Researcher: The target is a copper(I)-binding protein from Pseudoalteromonas, possibly just one domain of it: MKFIALCLTFFIFNINSALAHTLIIDAQVRAFIPGTSSSVAYFTLENDTKDMRTLVGAEIKGVGRVEIHQHEFIDGMMKMSQLTMLDIAPFSQIKFRPGGLHLMLFEPTKLIKAGETTILKLHFFKGESISIQANIVKLGQE

The starting design is a 70-residue minibinder: MEFYIPKELFEALEEAISDFKTVKEVVKFVNDLFDELVKKYGLNEKERKIADYPKDWMLQALLDEWVERQ

This is the structural model for those sequences.
Amino acid sequence: MKFIALCLTFFIFNINSALAHTLIIDAQVRAFIPGTSSSVAYFTLENDTKDMRTLVGAEIKGVGRVEIHQHEFIDGMMKMSQLTMLDIAPFSQIKFRPGGLHLMLFEPTKLIKAGETTILKLHFFKGESISIQANIVKLGQE
Amino acid sequence: MEFYIPKELFEALEEAISDFKTVKEVVKFVNDLFDELVKKYGLNEKERKIADYPKDWMLQALLDEWVERQ
Repeated sequence: MKFIALCLTFFIFNINSALAHTLIIDAQVRAFIPGTSSSVAYFTLENDTKDMRTLVGAEIKGVGRVEIHQHEFIDGMMKMSQLTMLDIAPFSQIKFRPGGLHLMLFEPTKLIKAGETTILKLHFFKGESISIQANIVKLGQE
Repeated sequence: MEFYIPKELFEALEEAISDFKTVKEVVKFVNDLFDELVKKYGLNEKERKIADYPKDWMLQALLDEWVERQ
């Protein structure tokens, strides 16, 4: 009985830890098009915690500079902006997709080859960074 | 940092590239457009580098729209 109770206690503790995460889903990095100096990345960011999470930066292996960008249509204008922070509400998700939120990629330090993978890392204010393997894709495969 | 483009201007650019058959044509169009703007306004090397940001931003937005129309 004592061994079973200890195993159950350990199991319950590990289950609770696994349920409190921020997740990167379907991460895709566009290969740099010849003749261009920039590219983009898309993913879904899910905050499966009770706390607001604030995205403050990103890194992609093989890319020298990554910025958080947004496109919006406002009052007859297209607004193109770089964000220094992005809040994700508790138990919410935000989609980085064409025509909206995206990562802008500059200054590749390696060949970013479609069909291969890389590492996307996201940085949060007063929180742990998270990483995932991202697929490198051609324009339109996102 | 922020840039604003009239919606009508962006839509005119979308229409201008709508008949292009390759991504290379879209890239060339945007590069040529910004080269003309650099020439028209006499931008020096520093100003030219600053202009690369809105060029890169516009290129990616136009590529997304061009793909949707294919």

Where do they meet?

Modeller: The binder's opening strand pairs with the target strand around Met78 and Met80. Its third helix lies across the target's sheet, near His69, Phe106 and Arg30, and reaches the target loop from Ile33 to Ser38. All structures and binding effects here are computed predictions, and none is measured.

Researcher: What does Phe3 to Ile do in the binder's strand?

Modeller: The modelled interface improves. Ile keeps Phe's backbone hydrogen bond to target Met80 and also packs against that residue. Its branched side chain suits a strand and probably fits the methionine better. This candidate becomes the running best.

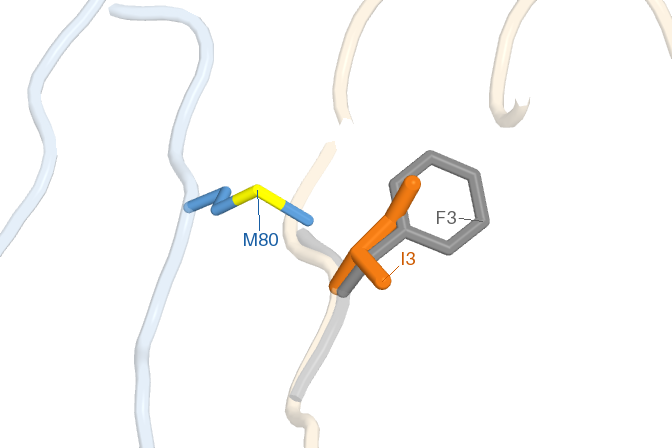
Phe3 to Ile beside target Met80, with the old side chain in gray, the new in orange and target residues in blue. Here and below, any dashes link polar atoms that lie close in one sampled model; the description keeps to bonds found in a majority of the models.

Researcher: And Ala61 to Gly, in the third helix?

Modeller: It underperforms in silico and is dropped. Ala grazes target His71 and Met80, while Gly only grazes His71. Binder Phe10 picks up packing on Met80, but Ile3 loses it. Glycine may also loosen the helix.

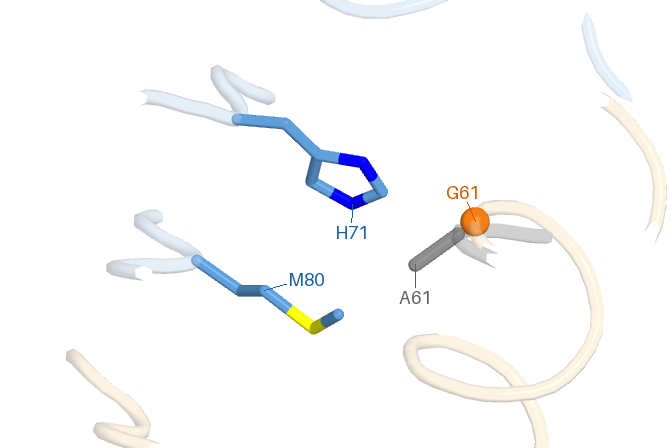
Ala61 to Gly, with target His71 and Met80.

Researcher: What about Ile5 to Leu, in the strand?

Modeller: Predicted binding is about the same, so Ile stays. Leu keeps the backbone hydrogen bond to target Met78 and gives up packing on Met80, which appears dispensable here.

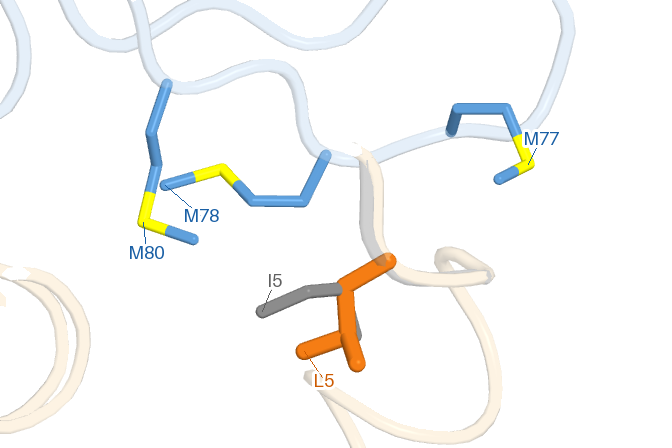
Ile5 to Leu, with target Met77, Met78 and Met80.

Researcher: How does Trp57 to Tyr fare in the third helix?

Modeller: It is expected to hurt, so Trp stays. Both rest on target His69 and Met80. Tyr trades Ser81 and Gln82 for Met104 and a hydrogen bond to His69. Binder Ile3 and Tyr53 also lose packing, so the cost may lie in disturbed neighbours.

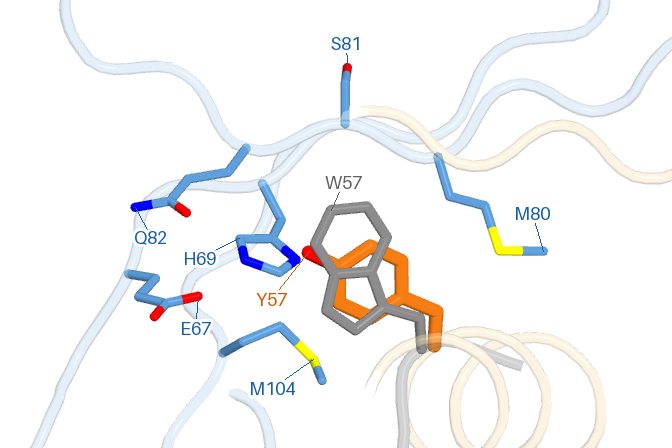
Trp57 to Tyr, with target His69, Met80, Ser81, Gln82 and Met104.

Researcher: Suppose Phe10 to Tyr, Leu59 to Tyr and Leu63 to Ser come together.

Modeller: The modelled interface deteriorates sharply, and none is kept. In the first helix, Tyr10 packs on target Phe73 and Met78 as Phe did. In the third, position 59 loses target Thr36, position 63 loses light contact with target Ile33 and Leu139, and Trp66 comes off Leu139. Lost hydrophobic packing is a plausible cause, but no single substitution can be blamed.

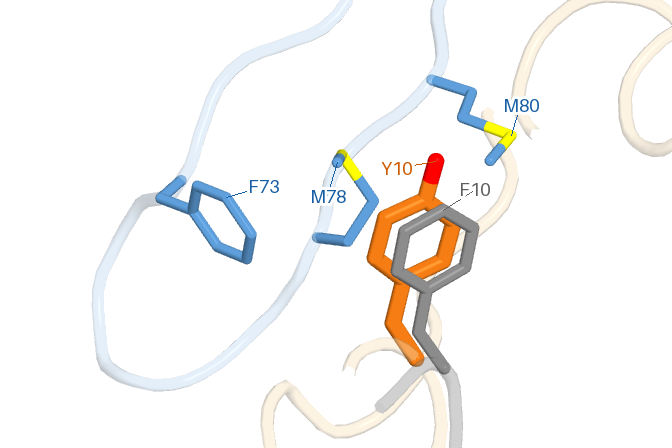
Phe10 to Tyr, with target Phe73, Met78 and Met80.

Researcher: What happens with Pro6 to Leu, at the strand's end?

Modeller: It is predicted to impair binding severely and is discarded. Pro packs on target Met77, whereas Leu finds no steady partner. Binder Met1 and Glu2 also lose their hold on target Gln82 and Lys79, despite new contacts at target Gly35. Proline's rigid ring may keep the strand positioned for pairing.

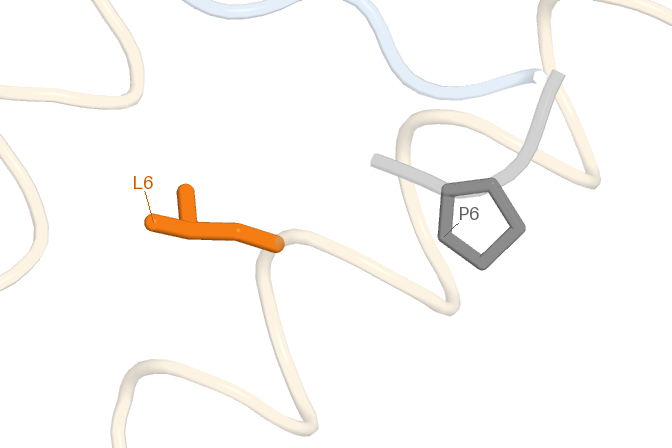
Pro6 to Leu, with the previous binder overlaid on the new pose and no target residue near enough to draw.

Researcher: And Asn31 to Asp, in the second helix?

Modeller: The prediction is essentially unchanged, and Asn stays. It only brushes target Gly35 in this design, so Asp, with no steady contact, has little to lose.

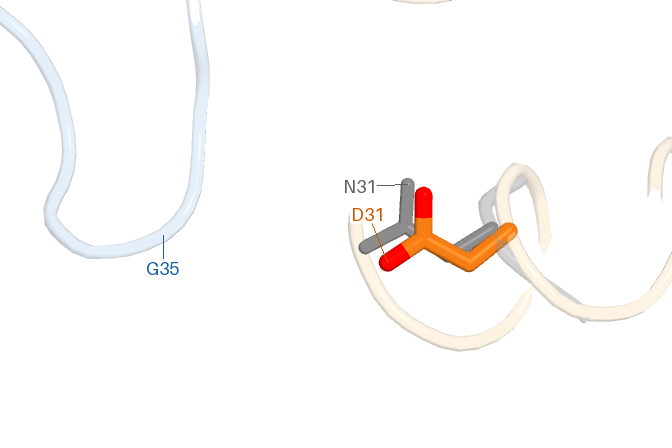
Asn31 to Asp, with target Gly35.

Researcher: What about Val27 to Trp, in the same helix?

Modeller: This candidate underperforms in silico, so Val remains. Trp adds target Gly35 to Val's contact with Thr36, and binder Thr22 and Val23 gain contacts at the target's tail. However, binder Leu59 loses Thr36 and Trp66 loses target Leu139, suggesting that the bulky ring displaces the third helix.

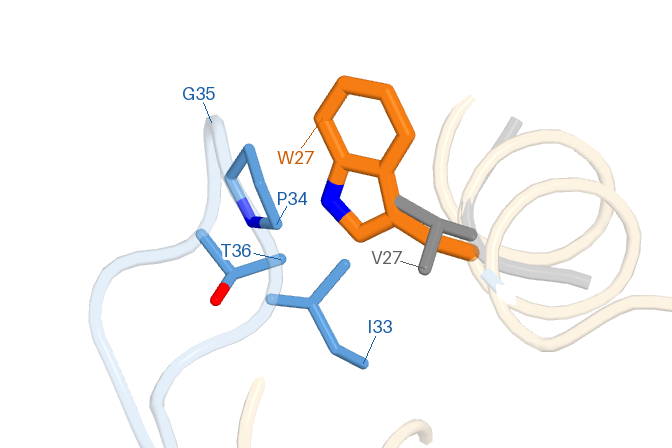
Val27 to Trp, with target Ile33, Pro34, Gly35 and Thr36.

Researcher: How does Ile5 to Asp compare?

Modeller: The modelled interface deteriorates greatly, and Ile is retained. Asp loses both the backbone bond to target Met78 and the packing on Met80, while binder Met1 and Glu2 lose their partners. Since Leu is tolerated, the likely problem is a charge beside methionines, in a residue that favors strands poorly.

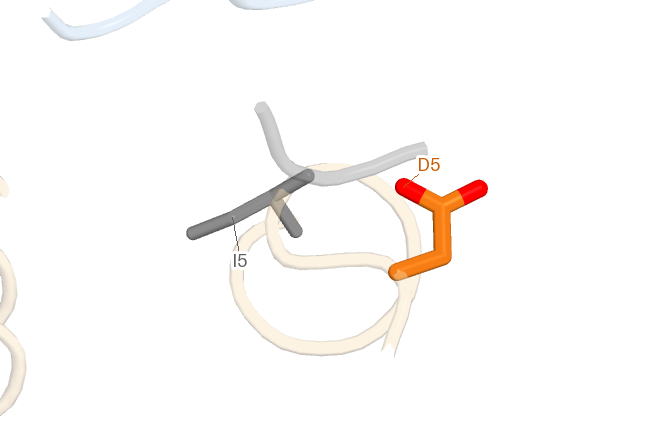
Ile5 to Asp, with the previous binder overlaid on the new pose and no target residue close enough to show.

Researcher: And Tyr53 to Phe, in the third helix?

Modeller: It is expected to hurt and is set aside. Tyr hydrogen-bonds to target Glu67 and Gln82 and packs on Glu67 and Phe106. Phe makes no steady contact, so the hydroxyl seems to anchor the whole ring.

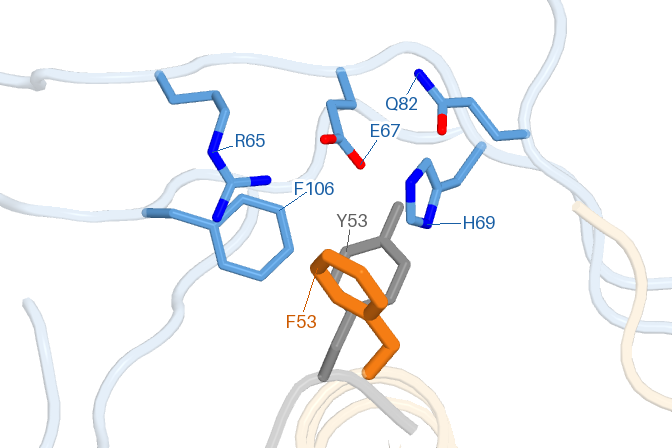
Tyr53 to Phe, with target Glu67, Gln82 and Phe106.

Researcher: What does Asp56 to Glu do, a turn further along?

Modeller: It outperforms the running best in silico and replaces it. Asp hydrogen-bonds to target Ser37 and packs on Ser38 and Phe106. Glu leaves Phe106, lies along Thr36 to Ser38, and bonds to the backbones and side chains of both serines. Its extra carbon apparently lets the carboxylate settle into the loop. Binder Asp52 also gains a bond to Ser37, and Val27 and Asn31 engage target Gly35.

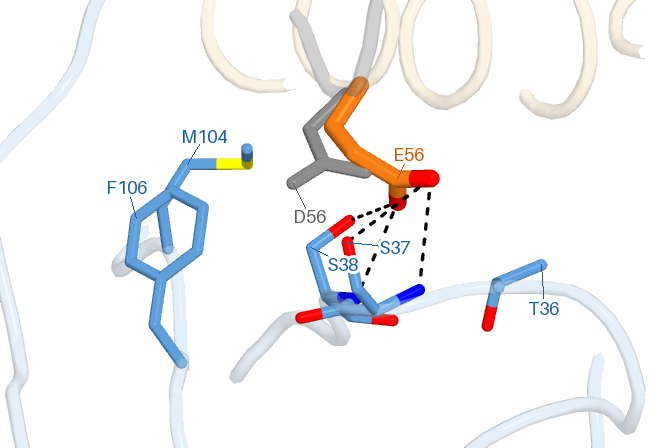
Asp56 to Glu, with target Thr36, Ser37, Ser38 and Phe106.

Researcher: What about Trp57 to Met?

Modeller: It makes little predicted difference, so Trp stays. Met keeps target His69 and Met80 but gives up Ser81 and Gln82, while binder Tyr53 gains a hydrogen bond to His69. A large ring seems unnecessary.

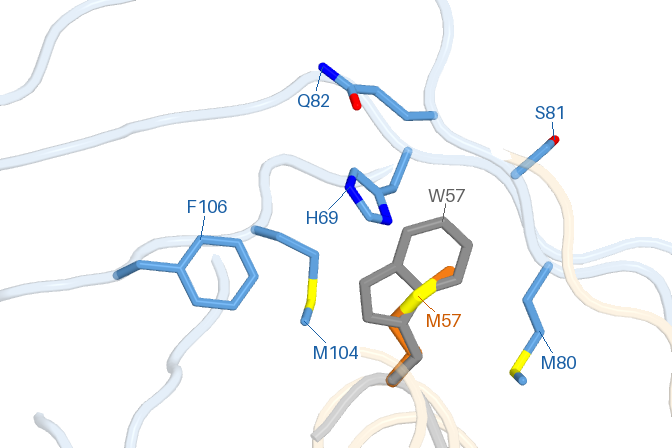
Trp57 to Met, with target His69, Met80, Ser81 and Gln82.

Researcher: And Glu56 to Ser?

Modeller: Predicted binding is heavily impaired, and Glu stays. Of Glu's network along the target loop, Ser retains only a hydrogen bond to Ser37. It is uncharged and probably too short to reach the rest.

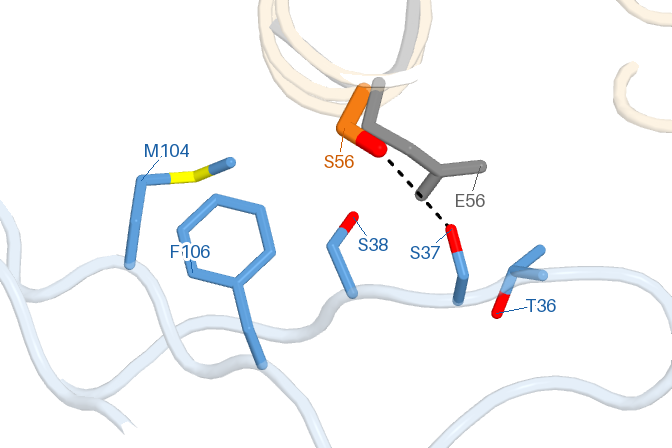
Glu56 to Ser, with target Thr36, Ser37 and Ser38.

Researcher: How do Lys7 to Pro, Asn31 to Asp and Trp57 to Phe fare together?

Modeller: The modelled interface deteriorates, and the set is dropped. Pro7, in the first helix, adds packing on target Met77 but lacks a backbone NH and loses the bond to target Gly76. Asp31 loses the bond Asn now makes to target Gly35. Phe57 keeps target His69 and Met80 but not Ser81 and Gln82. Their shares of the cost cannot be separated.

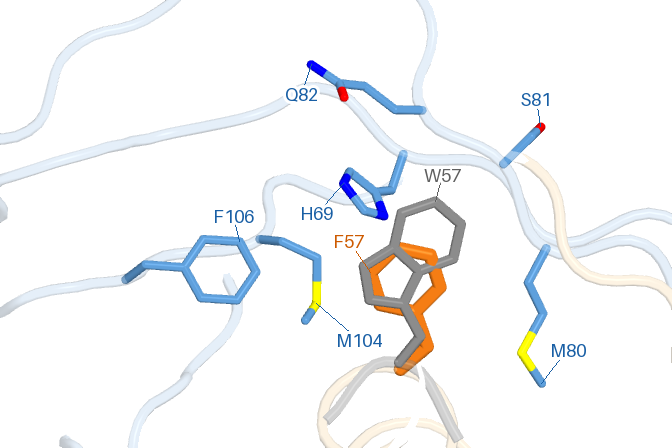
Trp57 to Phe, with target His69, Met80, Ser81 and Gln82.

Researcher: What about Ile5 to Val, Lys7 to Gln and Trp57 to Met together?

Modeller: The combination is predicted to improve binding and becomes the running best. Val5 keeps the backbone bond to target Met78 without packing on Met80. Gln7 preserves Lys's contacts with target Phe73 and Gly76, and Met57 holds His69 and Met80. Elsewhere, binder Tyr53 bonds to His69, Leu63 packs on target Leu139, and Asp64 trades a bond to target Gly99 for a salt bridge with Arg30. Met57 alone makes little difference, so the gain cannot be assigned to one substitution.

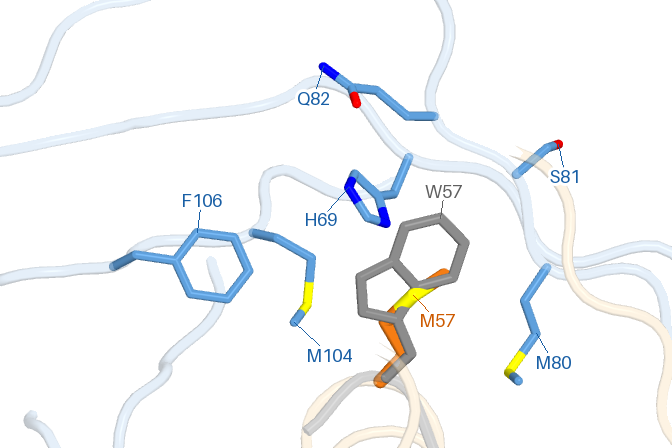
Trp57 to Met within the combined candidate, with target His69, Met80, Ser81 and Gln82.

Researcher: And Asn31 to Gln?

Modeller: It is expected to hurt, so Asn remains. Gln loses the hydrogen bond to target Gly35's backbone, and binder Glu56 loses packing on target Thr36. With the loop engaged, the shorter amide seems to have the better reach.

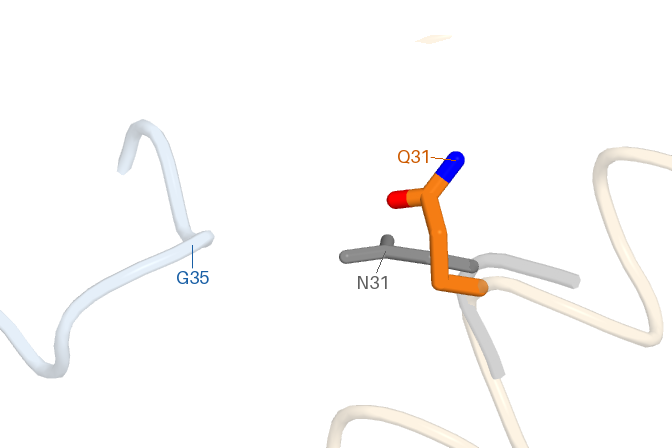
Asn31 to Gln, with target Gly35.

Researcher: What happens with Phe10 to Tyr, Glu56 to Asp and Met57 to Trp?

Modeller: This candidate underperforms by a wide margin in silico and is not kept. Tyr10 adds target Phe73, and Trp57 regains target Ser81 and Gln82. But Asp56 gives up much of the loop network, binder Asp52 loses target Ser37, and Ile3 loses target Met80. The earlier single substitutions make Asp56 a suspect, though it is not isolated here.

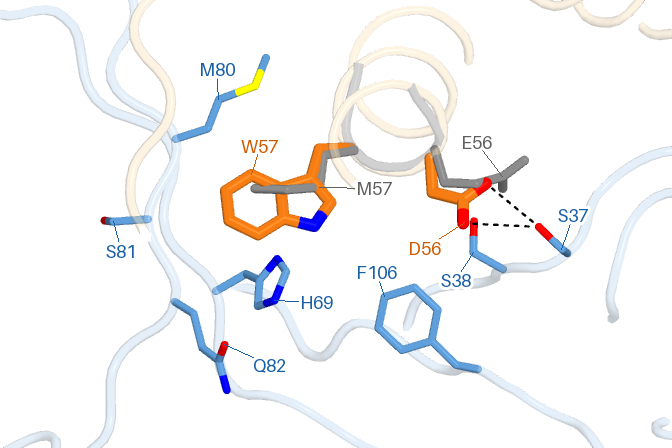
Glu56 to Asp and Met57 to Trp, with target Ser37, Ser38, His69, Met80, Ser81 and Gln82.

Researcher: Which design is best overall?

Modeller: The one carrying Phe3 to Ile, Ile5 to Val, Lys7 to Gln, Asp56 to Glu and Trp57 to Met. It far outperforms the start in silico, with a confidently predicted interface: MEIYVPQELFEALEEAISDFKTVKEVVKFVNDLFDELVKKYGLNEKERKIADYPKEMMLQALLDEWVERQ

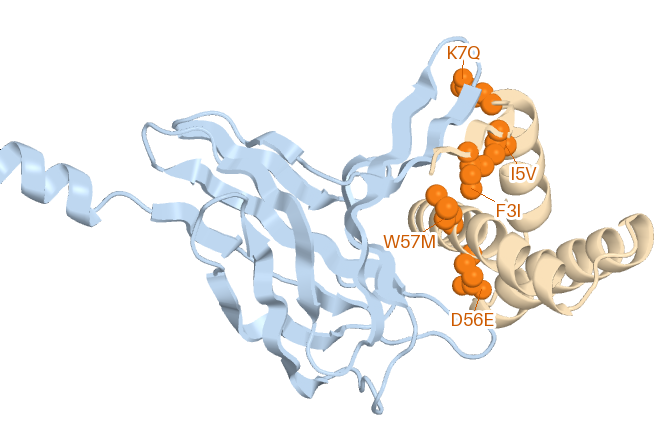
The final complex, with the target in pale blue, the binder in pale orange and side chains that differ from the start as orange spheres.

Researcher: So what does this target want from a binder?

Modeller: The predictions favor a strand paired along the target's methionine-rich edge, with Ile at binder position 3, an aliphatic residue at 5, Pro at 6 and a backbone NH at 7. At the target's Gly35 to Ser38 loop, they favor Glu56's long carboxylate, supported by Asn31 and a compact Val27. Over the sheet, they favor Tyr53 with its hydroxyl, and Met or Trp at 57 against target His69 and Met80.

Binder Gln60 and Asp64 provide polar contacts around target Arg30, though neither is varied, and hydrophobic residues cover target Leu139. The predictions disfavor Asp at 5, Leu at 6, bulk at 27, a shorter side chain at 56, Tyr at 57 and Gly at 61.